Client: The target is glutathione reductase from Carnobacterium, possibly just one domain of it. The site is a helical stretch with nearby loops and a strand, and the binder is an antibody Fv.

Target sequence: MDFTQVKGYSELDSGQISWLTNVYAQHMDTLDDPPKYTKENIDEVLWNNELQTMDVHFNNGEIVHYSSNGDWHYE

Starting design: VH: QVQLVQSGAEVKKPGASVKVSCKAFGYTFTYRLMHWVRQAPGQGLEWVGWIFPLLDRPNYAQKFQGRVTMTRDTSISTAYMELSRLRSDDTAVYYCARMNKDGGEVNIWGQGTMVTVSS VL: DIQMTQSPSSVSASVGDRVTIACRASESVDNYLNWYQQRPGKAPQLLIYAASTLKSGVPSRFSGSGSGTDFTLTINSLQPEDFATYYCQQLDSVSSTFGGGTKLEIK

The two are predicted to dock like this:
């Protein structure tokens, strides 16, 4: 499984993809319930120019902002 | 009980490749990073990189970019690190390890695999 | 890459002494800084994470302090079992770097 089937992915450049997948992997490593946040549960990925984040919209209604410095935070 | 068990010692000639395995027990292998760290005899620790098994997604230290390949087989909960174009200064103990960015209590190391590269 | 400079490279001390080991990062790592102990022939063991948090089971004579670029590990009342090499490590989402190590020898 990869991100290529996720809505919004095709709008990302190679650098954005690289750090999105890098920070996503780190985020998953910290989760109590990782299956809830697998790629199959992502509705869309978007670049957020105002926050300078990669925003991942999960099908459970959560939005996670992935920062280029390797941090994440929930909306 | 969480445990990491590595493959046995290897002796290689310069220019060859080596592939070290790390089998994980006692946790869900797919969702956790696996780090690789090496230590040359009498020297310090050196981070090689990590792999995220779910995505087959590695992240390598810049020094090893182009010579290291990290892979996994999720069906047997095993991570692999392959180092190519070996030189004598690649002689080291290679460790797999679990460690968290946030520091948490998770910090578990394999027993290490000695790789000797002799000219 | 972030450079981690650790000092001293070695130290000799007596049982009961206080030992301080320093680690400097080339740029801020916030508090994402670990300390390890490594006994000869064994894998490293985590002592301190998040700069100052003791891992469960680590004796209270170990302490860590600092943030940003300058960090210290302190061992109060040195014991014979503390003979080992100590490493700092930064670990972020991009990379990890270990310090060069400090060998602690008991007189």
């Amino acid at each position: 499984m990869d991100f290529t089937q996720v809505k919004g992915y095709s709008e990302l450049d190679s650098g954005q993809i690289s750090w999105l997948t890098n920070v996503y992997a780190q985020h998953m490593d910290t989760l109590d319930d990782p299956p809830k946040y697998t790629k199959e549960n992502i509705d869309e990925v978007l670049w957020n120019n105002e926050l300078q984040t990669m925003d991942v919209h999960f099908n459970n209604g959560e939005i996670v902002h992935y920062s280029s410095n390797g941090d994440w935070h929930y909306e | 009980q969480v445990q990491l068990v590595q493959s046995g010692a290897e002796v290689k000639k310069p220019g060859a490749s080596v592939k070290v395995s790390c089998k994980a027990f006692g946790y869900t292998f797919t969702y956790r990073l696996m780090h690789w760290v090496r230590q040359a005899p009498g020297q310090g620790l050196e981070w090689v990189g990590w792999i995220f098994p779910l995505l087959d997604r590695p992240n390598y230290a810049q020094k090893f970019q182009g010579r290291v390949t990290m892979t996994r087989d999720t069906s047997i909960s095993t991570a692999y690190m392959e180092l190519s174009r070996l030189r004598s200064d690649d002689t080291a103990v290679y460790y797999c390890a679990r460690m968290n960015k946030d520091g948490g209590e998770v910090n578990i190391w394999g027993q290490g695999t000695m790789v000797t590269v002799s000219s | 890459d972030i450079q981690m400079t650790q000092s001293p490279s070695s130290v000799s001390a007596s049982v009961g002494d206080r030992v301080t080991i320093a680690c400097r990062a080339s740029e801020s790592v916030d508090n994402y800084l670990n300390w390890y102990q490594q006994r000869p022939g064994k894998a490293p063991q985590l002592l301190i994470y998040a700069a100052s948090t003791l891992k469960s089971g680590v004796p209270s004579r170990f302490s860590g302090s600092g943030s940003g670029t300058d960090f210290t590990l302190t061992i109060n009342s040195l014991q014979p079992e503390d003979f080992a090499t100590y490493y700092c490590q930064q670990l972020d989402s991009v990379s990890s770097t270990f310090g060069g190590g400090t060998k602690l020898e008991i007189k």

How do they meet?

Consultant: Every structure and outcome here is computed, not measured. Numbering is sequential along each chain; H: and L: mark the binder's heavy and light chains, and target residues have no prefix. H:Leu33, H:Trp50 and H:Phe52 gather around Ala25 on the helix, while H:Arg32 hydrogen-bonds to the backbone of Asp29 and Leu31.

Client: What does L:Y32L do, in CDR-L1?

Consultant: Predicted affinity rises, and this variant becomes the parent sequence. L:Tyr32 only grazes Asp71, and the leucine has no lasting target contact. Elsewhere, H:Arg57 gains packing on Asn22 and H:Lys101 a hydrogen bond to the Gly70 backbone, so the benefit may be indirect.

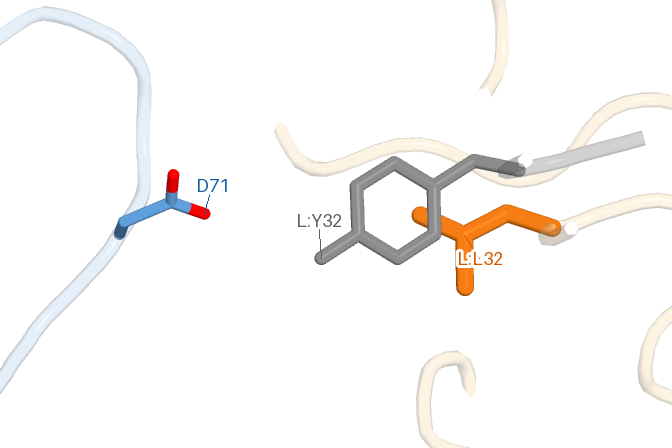
L:Y32L beside Asp71, with the old side chain gray, the new one orange and target residues blue. Only one of the repeated predictions is pictured each time, with dashes for its possible hydrogen bonds; the description keeps to bonds found in a majority of the models.

Client: And H:L55Y with H:D102T?

Consultant: The pair is strongly disfavored by the calculation and is dropped. In CDR-H2, H:Leu55 rests against Phe3, Thr21 and Tyr24. Tyrosine reaches Met1 and bonds to the Thr21 backbone but leaves both aromatic partners. H:Arg57 also loses its bonds to Ser18, and H:Tyr31 its contact with Pro35, though H:Arg98 gains a salt bridge to Asp29. Either residue at H:102 only skims Thr30 and Trp72. The ring may fit poorly, but neither mutation is isolated.

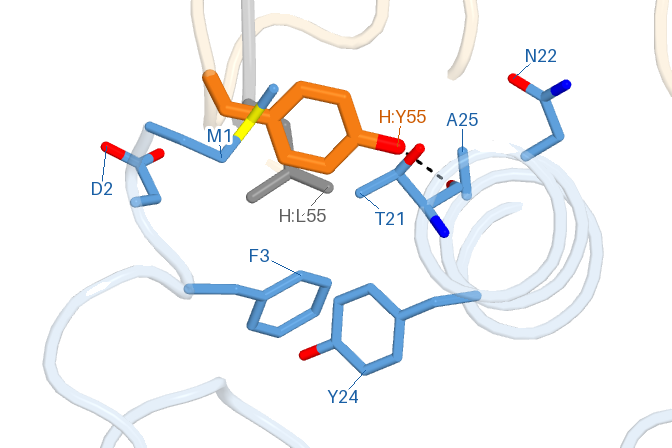
H:L55Y with Met1, Phe3, Thr21 and Tyr24.

Client: What about H:L54Y with H:N59D, both in CDR-H2?

Consultant: Predicted affinity is much higher, and both join the parent sequence. H:Leu54 touches only Met1. Tyrosine adds Tyr24, Met28, Thr38 and Lys39, and hydrogen-bonds to Glu40 and the Lys39 backbone. H:59 stays at the fringe of Asn22, while H:Lys101 gains contact with Trp72. A broad ring with a polar tip plausibly suits this mixed surface, although the two mutations' contributions cannot be separated.

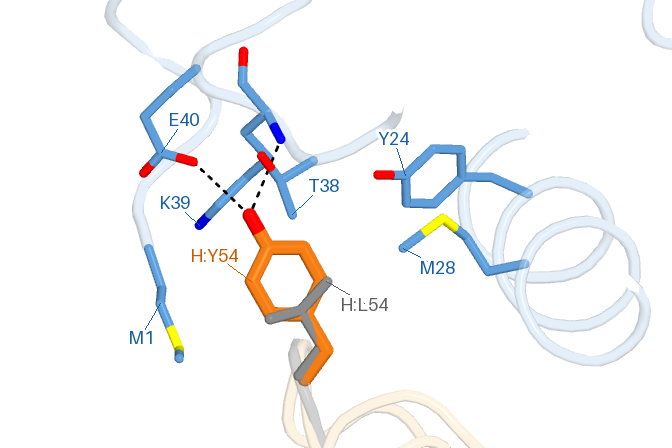
H:L54Y with Met1, Tyr24, Met28, Thr38, Lys39 and Glu40.

Client: How does H:R57L fare, in the same loop?

Consultant: It is predicted to strengthen binding and is carried forward. Arginine hydrogen-bonds to Ser18 and Thr21 and lies against Thr21 and Asn22; leucine keeps only the Thr21 packing. Contacts from H:Tyr54 to Tyr24 and H:Leu55 to Thr21 also disappear. These losses don't explain the gain, though leucine may cost less to desolvate and hold still.

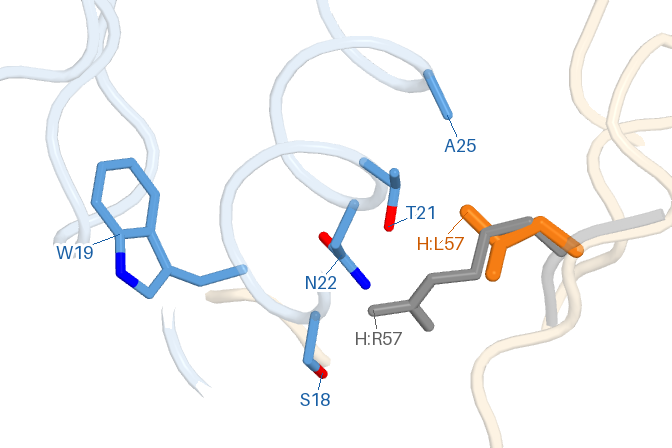
H:R57L with Ser18, Thr21 and Asn22.

Client: In CDR-H3, what comes of H:N100T plus H:K101R?

Consultant: Predicted affinity is about the same, so the parent sequence stays. H:100 hardly reaches Asp29 either way. At H:101, arginine keeps lysine's Gly70 backbone bond and Trp72 packing, but exchanges a hydrogen bond to Gln26 for a salt bridge with Asp71, perhaps an even trade.

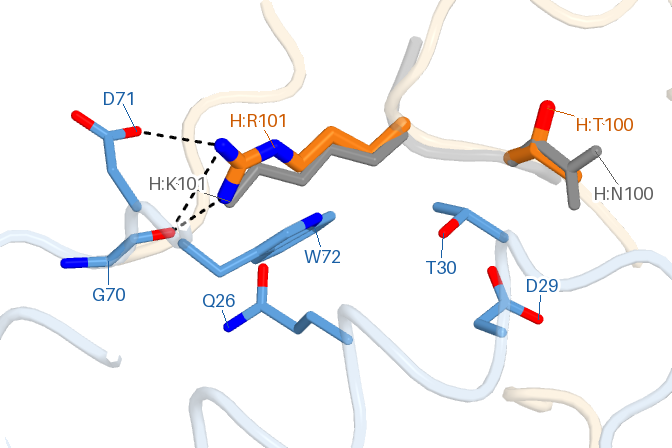
H:N100T and H:K101R with Gln26, Asp29, Gly70, Asp71 and Trp72.

Client: And H:K101R alone?

Consultant: The calculation has no real preference, and lysine stays. Here arginine retains all three of lysine's contacts and adds the Asp71 salt bridge. The attraction may only repay the cost of taking water away from both charges.

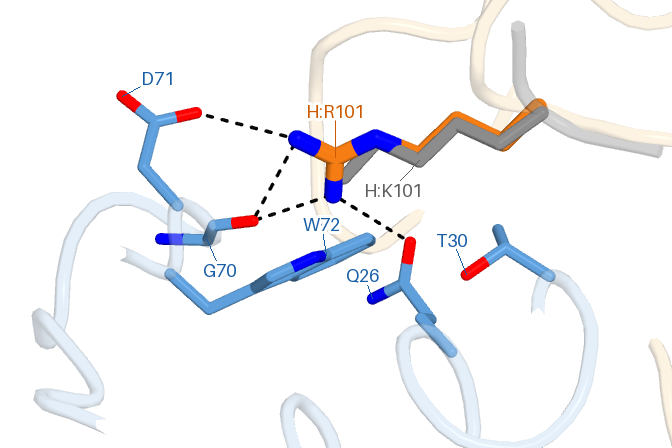
H:K101R with Gln26, Gly70, Asp71 and Trp72.

Client: Suppose H:N100T comes with L:K55A?

Consultant: That variant ties with the parent sequence in silico and is set aside. Threonine, like asparagine, merely brushes Asp29, and L:55 in CDR-L2 has no stable target contact as lysine or alanine.

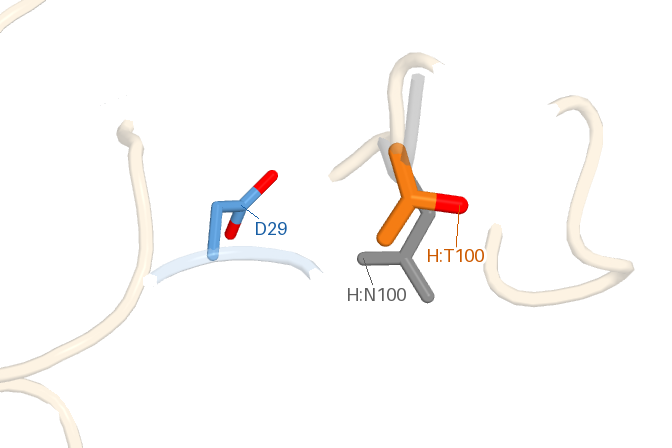
H:N100T near Asp29.

Client: What does reversing a charge with L:D30R do?

Consultant: Predicted affinity hardly moves, so it isn't kept. L:Asp30 in CDR-L1 sits near the likewise negative Asp71, and arginine turns that repulsion into a salt bridge. The contacts would suggest a gain; possibly water screens these charges too well for them to matter.

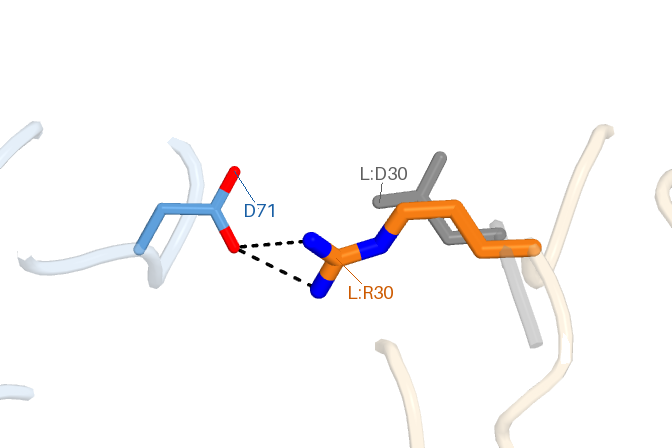
L:D30R beside Asp71.

Client: How about H:T28D together with H:K101R?

Consultant: Modelled binding is essentially unchanged, and neither is adopted. H:28 in CDR-H1 engages no target residue consistently, before or after. H:Arg101 again adds the Asp71 bridge to lysine's contacts, with no evident return.

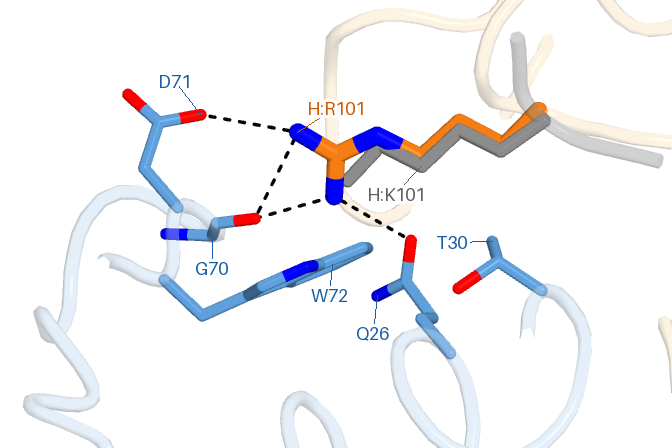
H:K101R in this double variant, with Gln26, Gly70, Asp71 and Trp72.

Client: And H:D102K, in CDR-H3?

Consultant: It comes out level in the calculation, leaving the parent sequence in place. Aspartate has no persistent partner, whereas lysine lies against Trp72. Restraining such a flexible side chain may offset what the contact offers.

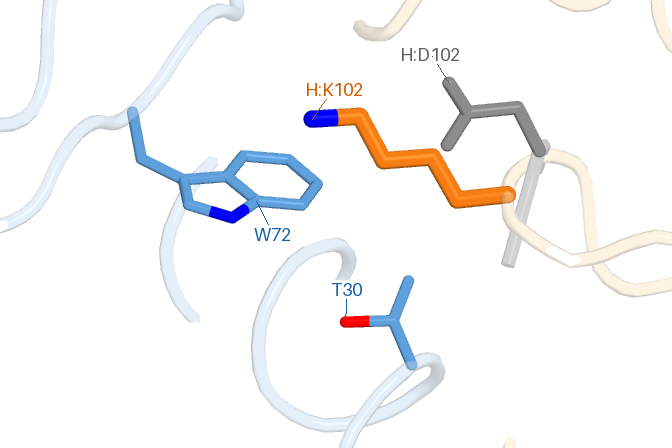
H:D102K with Thr30 and Trp72.

Client: What happens with H:N100S?

Consultant: Predicted affinity holds steady, and asparagine remains. The shorter serine gives up a glancing contact with Asp29, which probably contributes little.

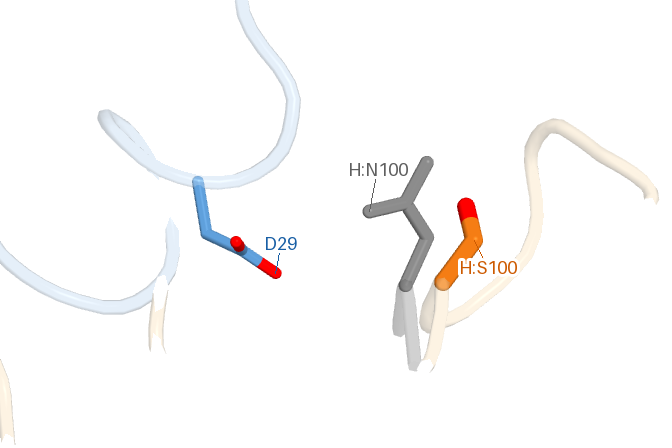
H:N100S near Asp29.

Client: What about H:R32Y, in CDR-H1?

Consultant: Predicted affinity falls sharply, and the mutation is rejected. H:Arg32 donates hydrogen bonds to the backbone of Asp29 and Leu31 and leans on Pro34. The tyrosine variant cannot be placed reliably on the target, so its contacts are unknown; losing those bonds is a plausible cause.

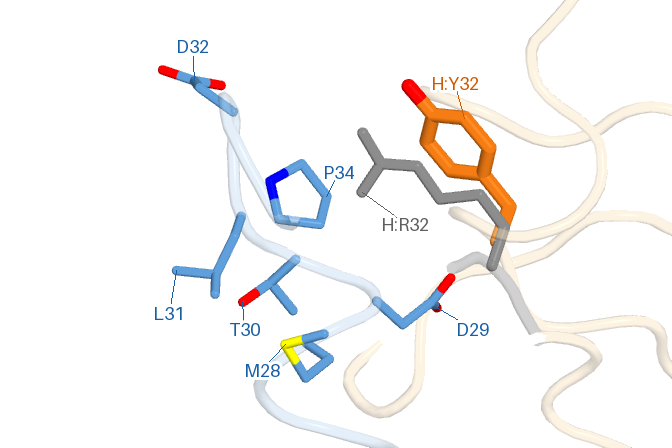
H:R32Y, overlaid on the parent sequence's pose, with Asp29, Leu31 and Pro34.

Client: And H:Y31M combined with H:Y54H?

Consultant: This variant underperforms badly in silico, so both tyrosines stay. In CDR-H1, methionine keeps Met28, Pro34 and Thr38 but loses Pro35. At H:54, histidine holds on to Thr38 and Lys39 but loses the Met28 packing and Glu40 hydrogen bond. H:Leu55 regains Thr21. Aromatic rings sit well against proline, and histidine lacks tyrosine's reach, so either mutation or both could be responsible.

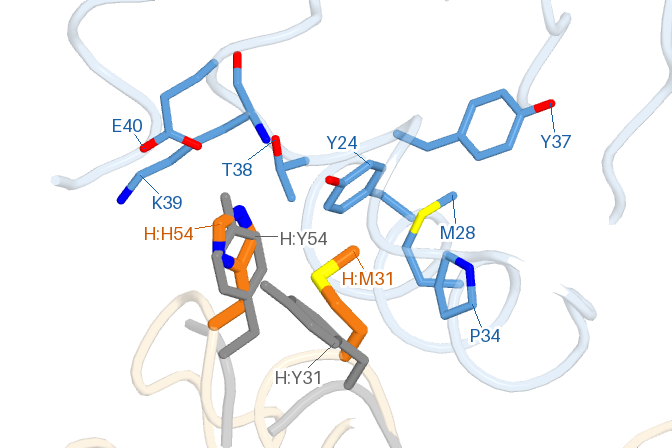
H:Y31M and H:Y54H with Met28, Pro34, Thr38, Lys39 and Glu40.

Client: How does H:R32I compare?

Consultant: It is predicted to weaken binding greatly and is discarded. Isoleucine scarcely meets Asp29, and arginine's backbone bonds and Pro34 contact are gone, although H:Tyr54 recovers Tyr24. Taken with the tyrosine result, this suggests that the backbone carbonyls near the helix end need a long, positively charged donor.

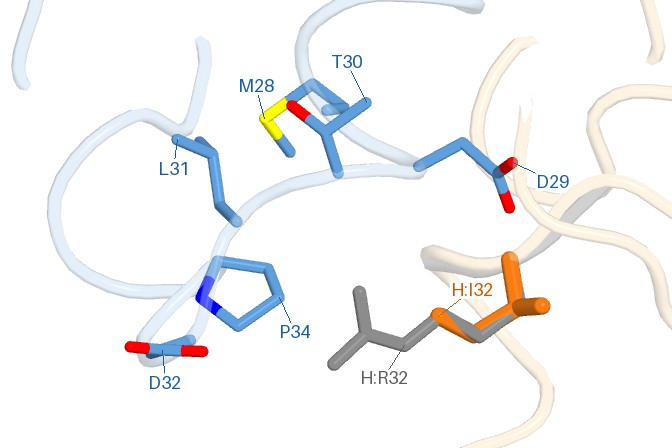
H:R32I with Asp29, Leu31 and Pro34.

Client: What does H:M99Y do, in CDR-H3?

Consultant: It is neither favored nor disfavored by the calculation, so methionine stays. Both residues make only marginal contact with Asp29. Elsewhere H:Tyr54 meets Tyr24, H:Asp59 bonds to Asn22 and H:Lys101 bridges to Asp71; why these bring no gain is unclear.

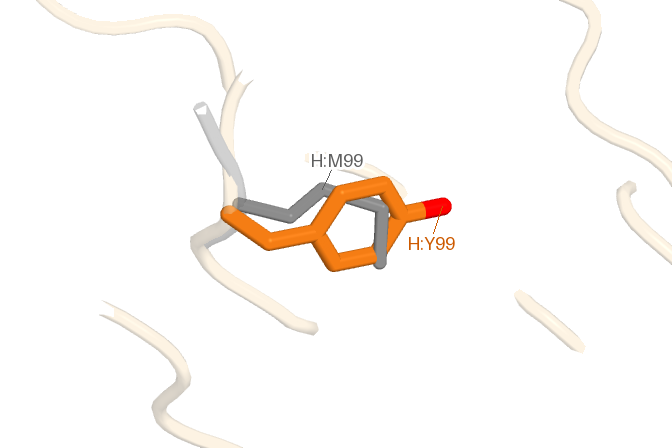
H:M99Y, with no target residue near enough to draw.

Client: And H:N100R?

Consultant: Predicted affinity is similar, and the parent sequence stands. Where asparagine grazes Asp29, arginine reaches the Thr30 backbone with a hydrogen bond, while H:Leu55 loses Phe3. These may cancel, or the position may simply matter little.

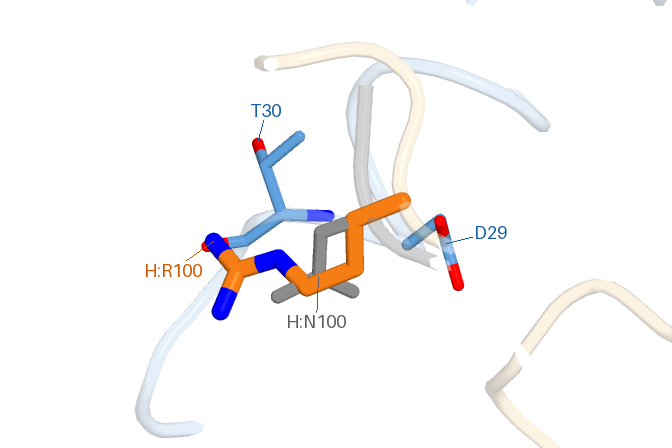
H:N100R with Asp29 and Thr30.

Client: What about H:L33R, in CDR-H1?

Consultant: Predicted affinity is lower, so leucine is retained. Arginine preserves the packing on Ala25, Gln26 and Asp29 and the bond from its own backbone to Asp29, and adds a salt bridge there. H:Arg32 and H:Tyr54 gain contacts too, so contacts alone don't account for the decline. Burying a charge against the helix may cost more than the bridge returns.

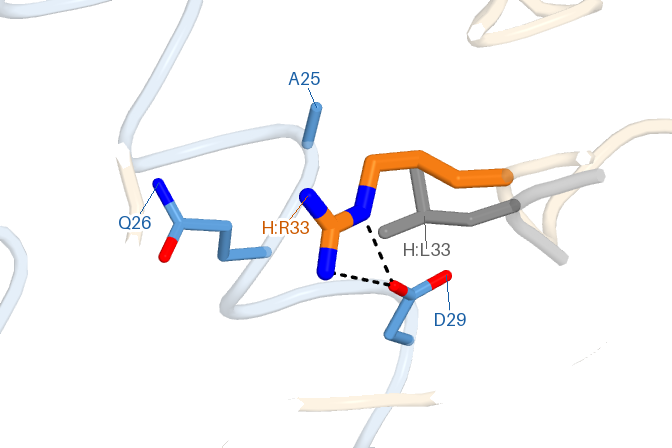
H:L33R with Ala25, Gln26 and Asp29.

Client: Which design is best overall?

Consultant: The one carrying L:Y32L, H:L54Y, H:N59D and H:R57L. Its predicted affinity is far higher than the starting design's, and its interface is modelled with confidence.

Final design: VH: QVQLVQSGAEVKKPGASVKVSCKAFGYTFTYRLMHWVRQAPGQGLEWVGWIFPYLDLPDYAQKFQGRVTMTRDTSISTAYMELSRLRSDDTAVYYCARMNKDGGEVNIWGQGTMVTVSS VL: DIQMTQSPSSVSASVGDRVTIACRASESVDNLLNWYQQRPGKAPQLLIYAASTLKSGVPSRFSGSGSGTDFTLTINSLQPEDFATYYCQQLDSVSSTFGGGTKLEIK

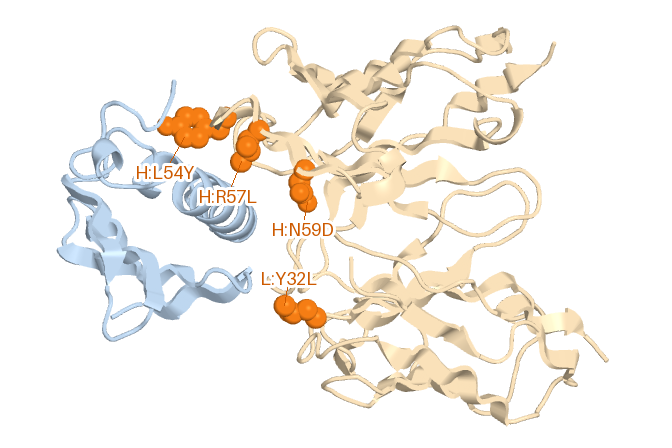
The whole final complex, with the target pale blue, the binder pale orange and side chains that differ from the start as orange spheres.

Client: So what does this target want from a binder?

Consultant: The predictions favor an interface carried by CDR-H1 and CDR-H2. They prefer arginine at H:32 for the backbone of Asp29 and Leu31, and leucine over arginine at H:33 and H:57 along the helix. They also favor tyrosine at H:54 reaching Lys39 and Glu40, tyrosine at H:31 against Pro34 and Pro35, and leucine at H:55 by Phe3 and Tyr24, though that evidence comes from paired mutations. H:Trp50 and H:Phe52 supply aromatic packing around Ala25 but are untested.

At H:101, lysine or arginine serves equally by Gly70 and Trp72, and H:100 tolerates several polar residues. At L:32, leucine is preferred to tyrosine despite lacking a stable contact. The predictions argue against replacing H:Arg32, putting arginine at H:33 or exchanging the H:31 and H:54 tyrosines together. They give no reason to chase extra salt bridges to Asp71 or Asp29.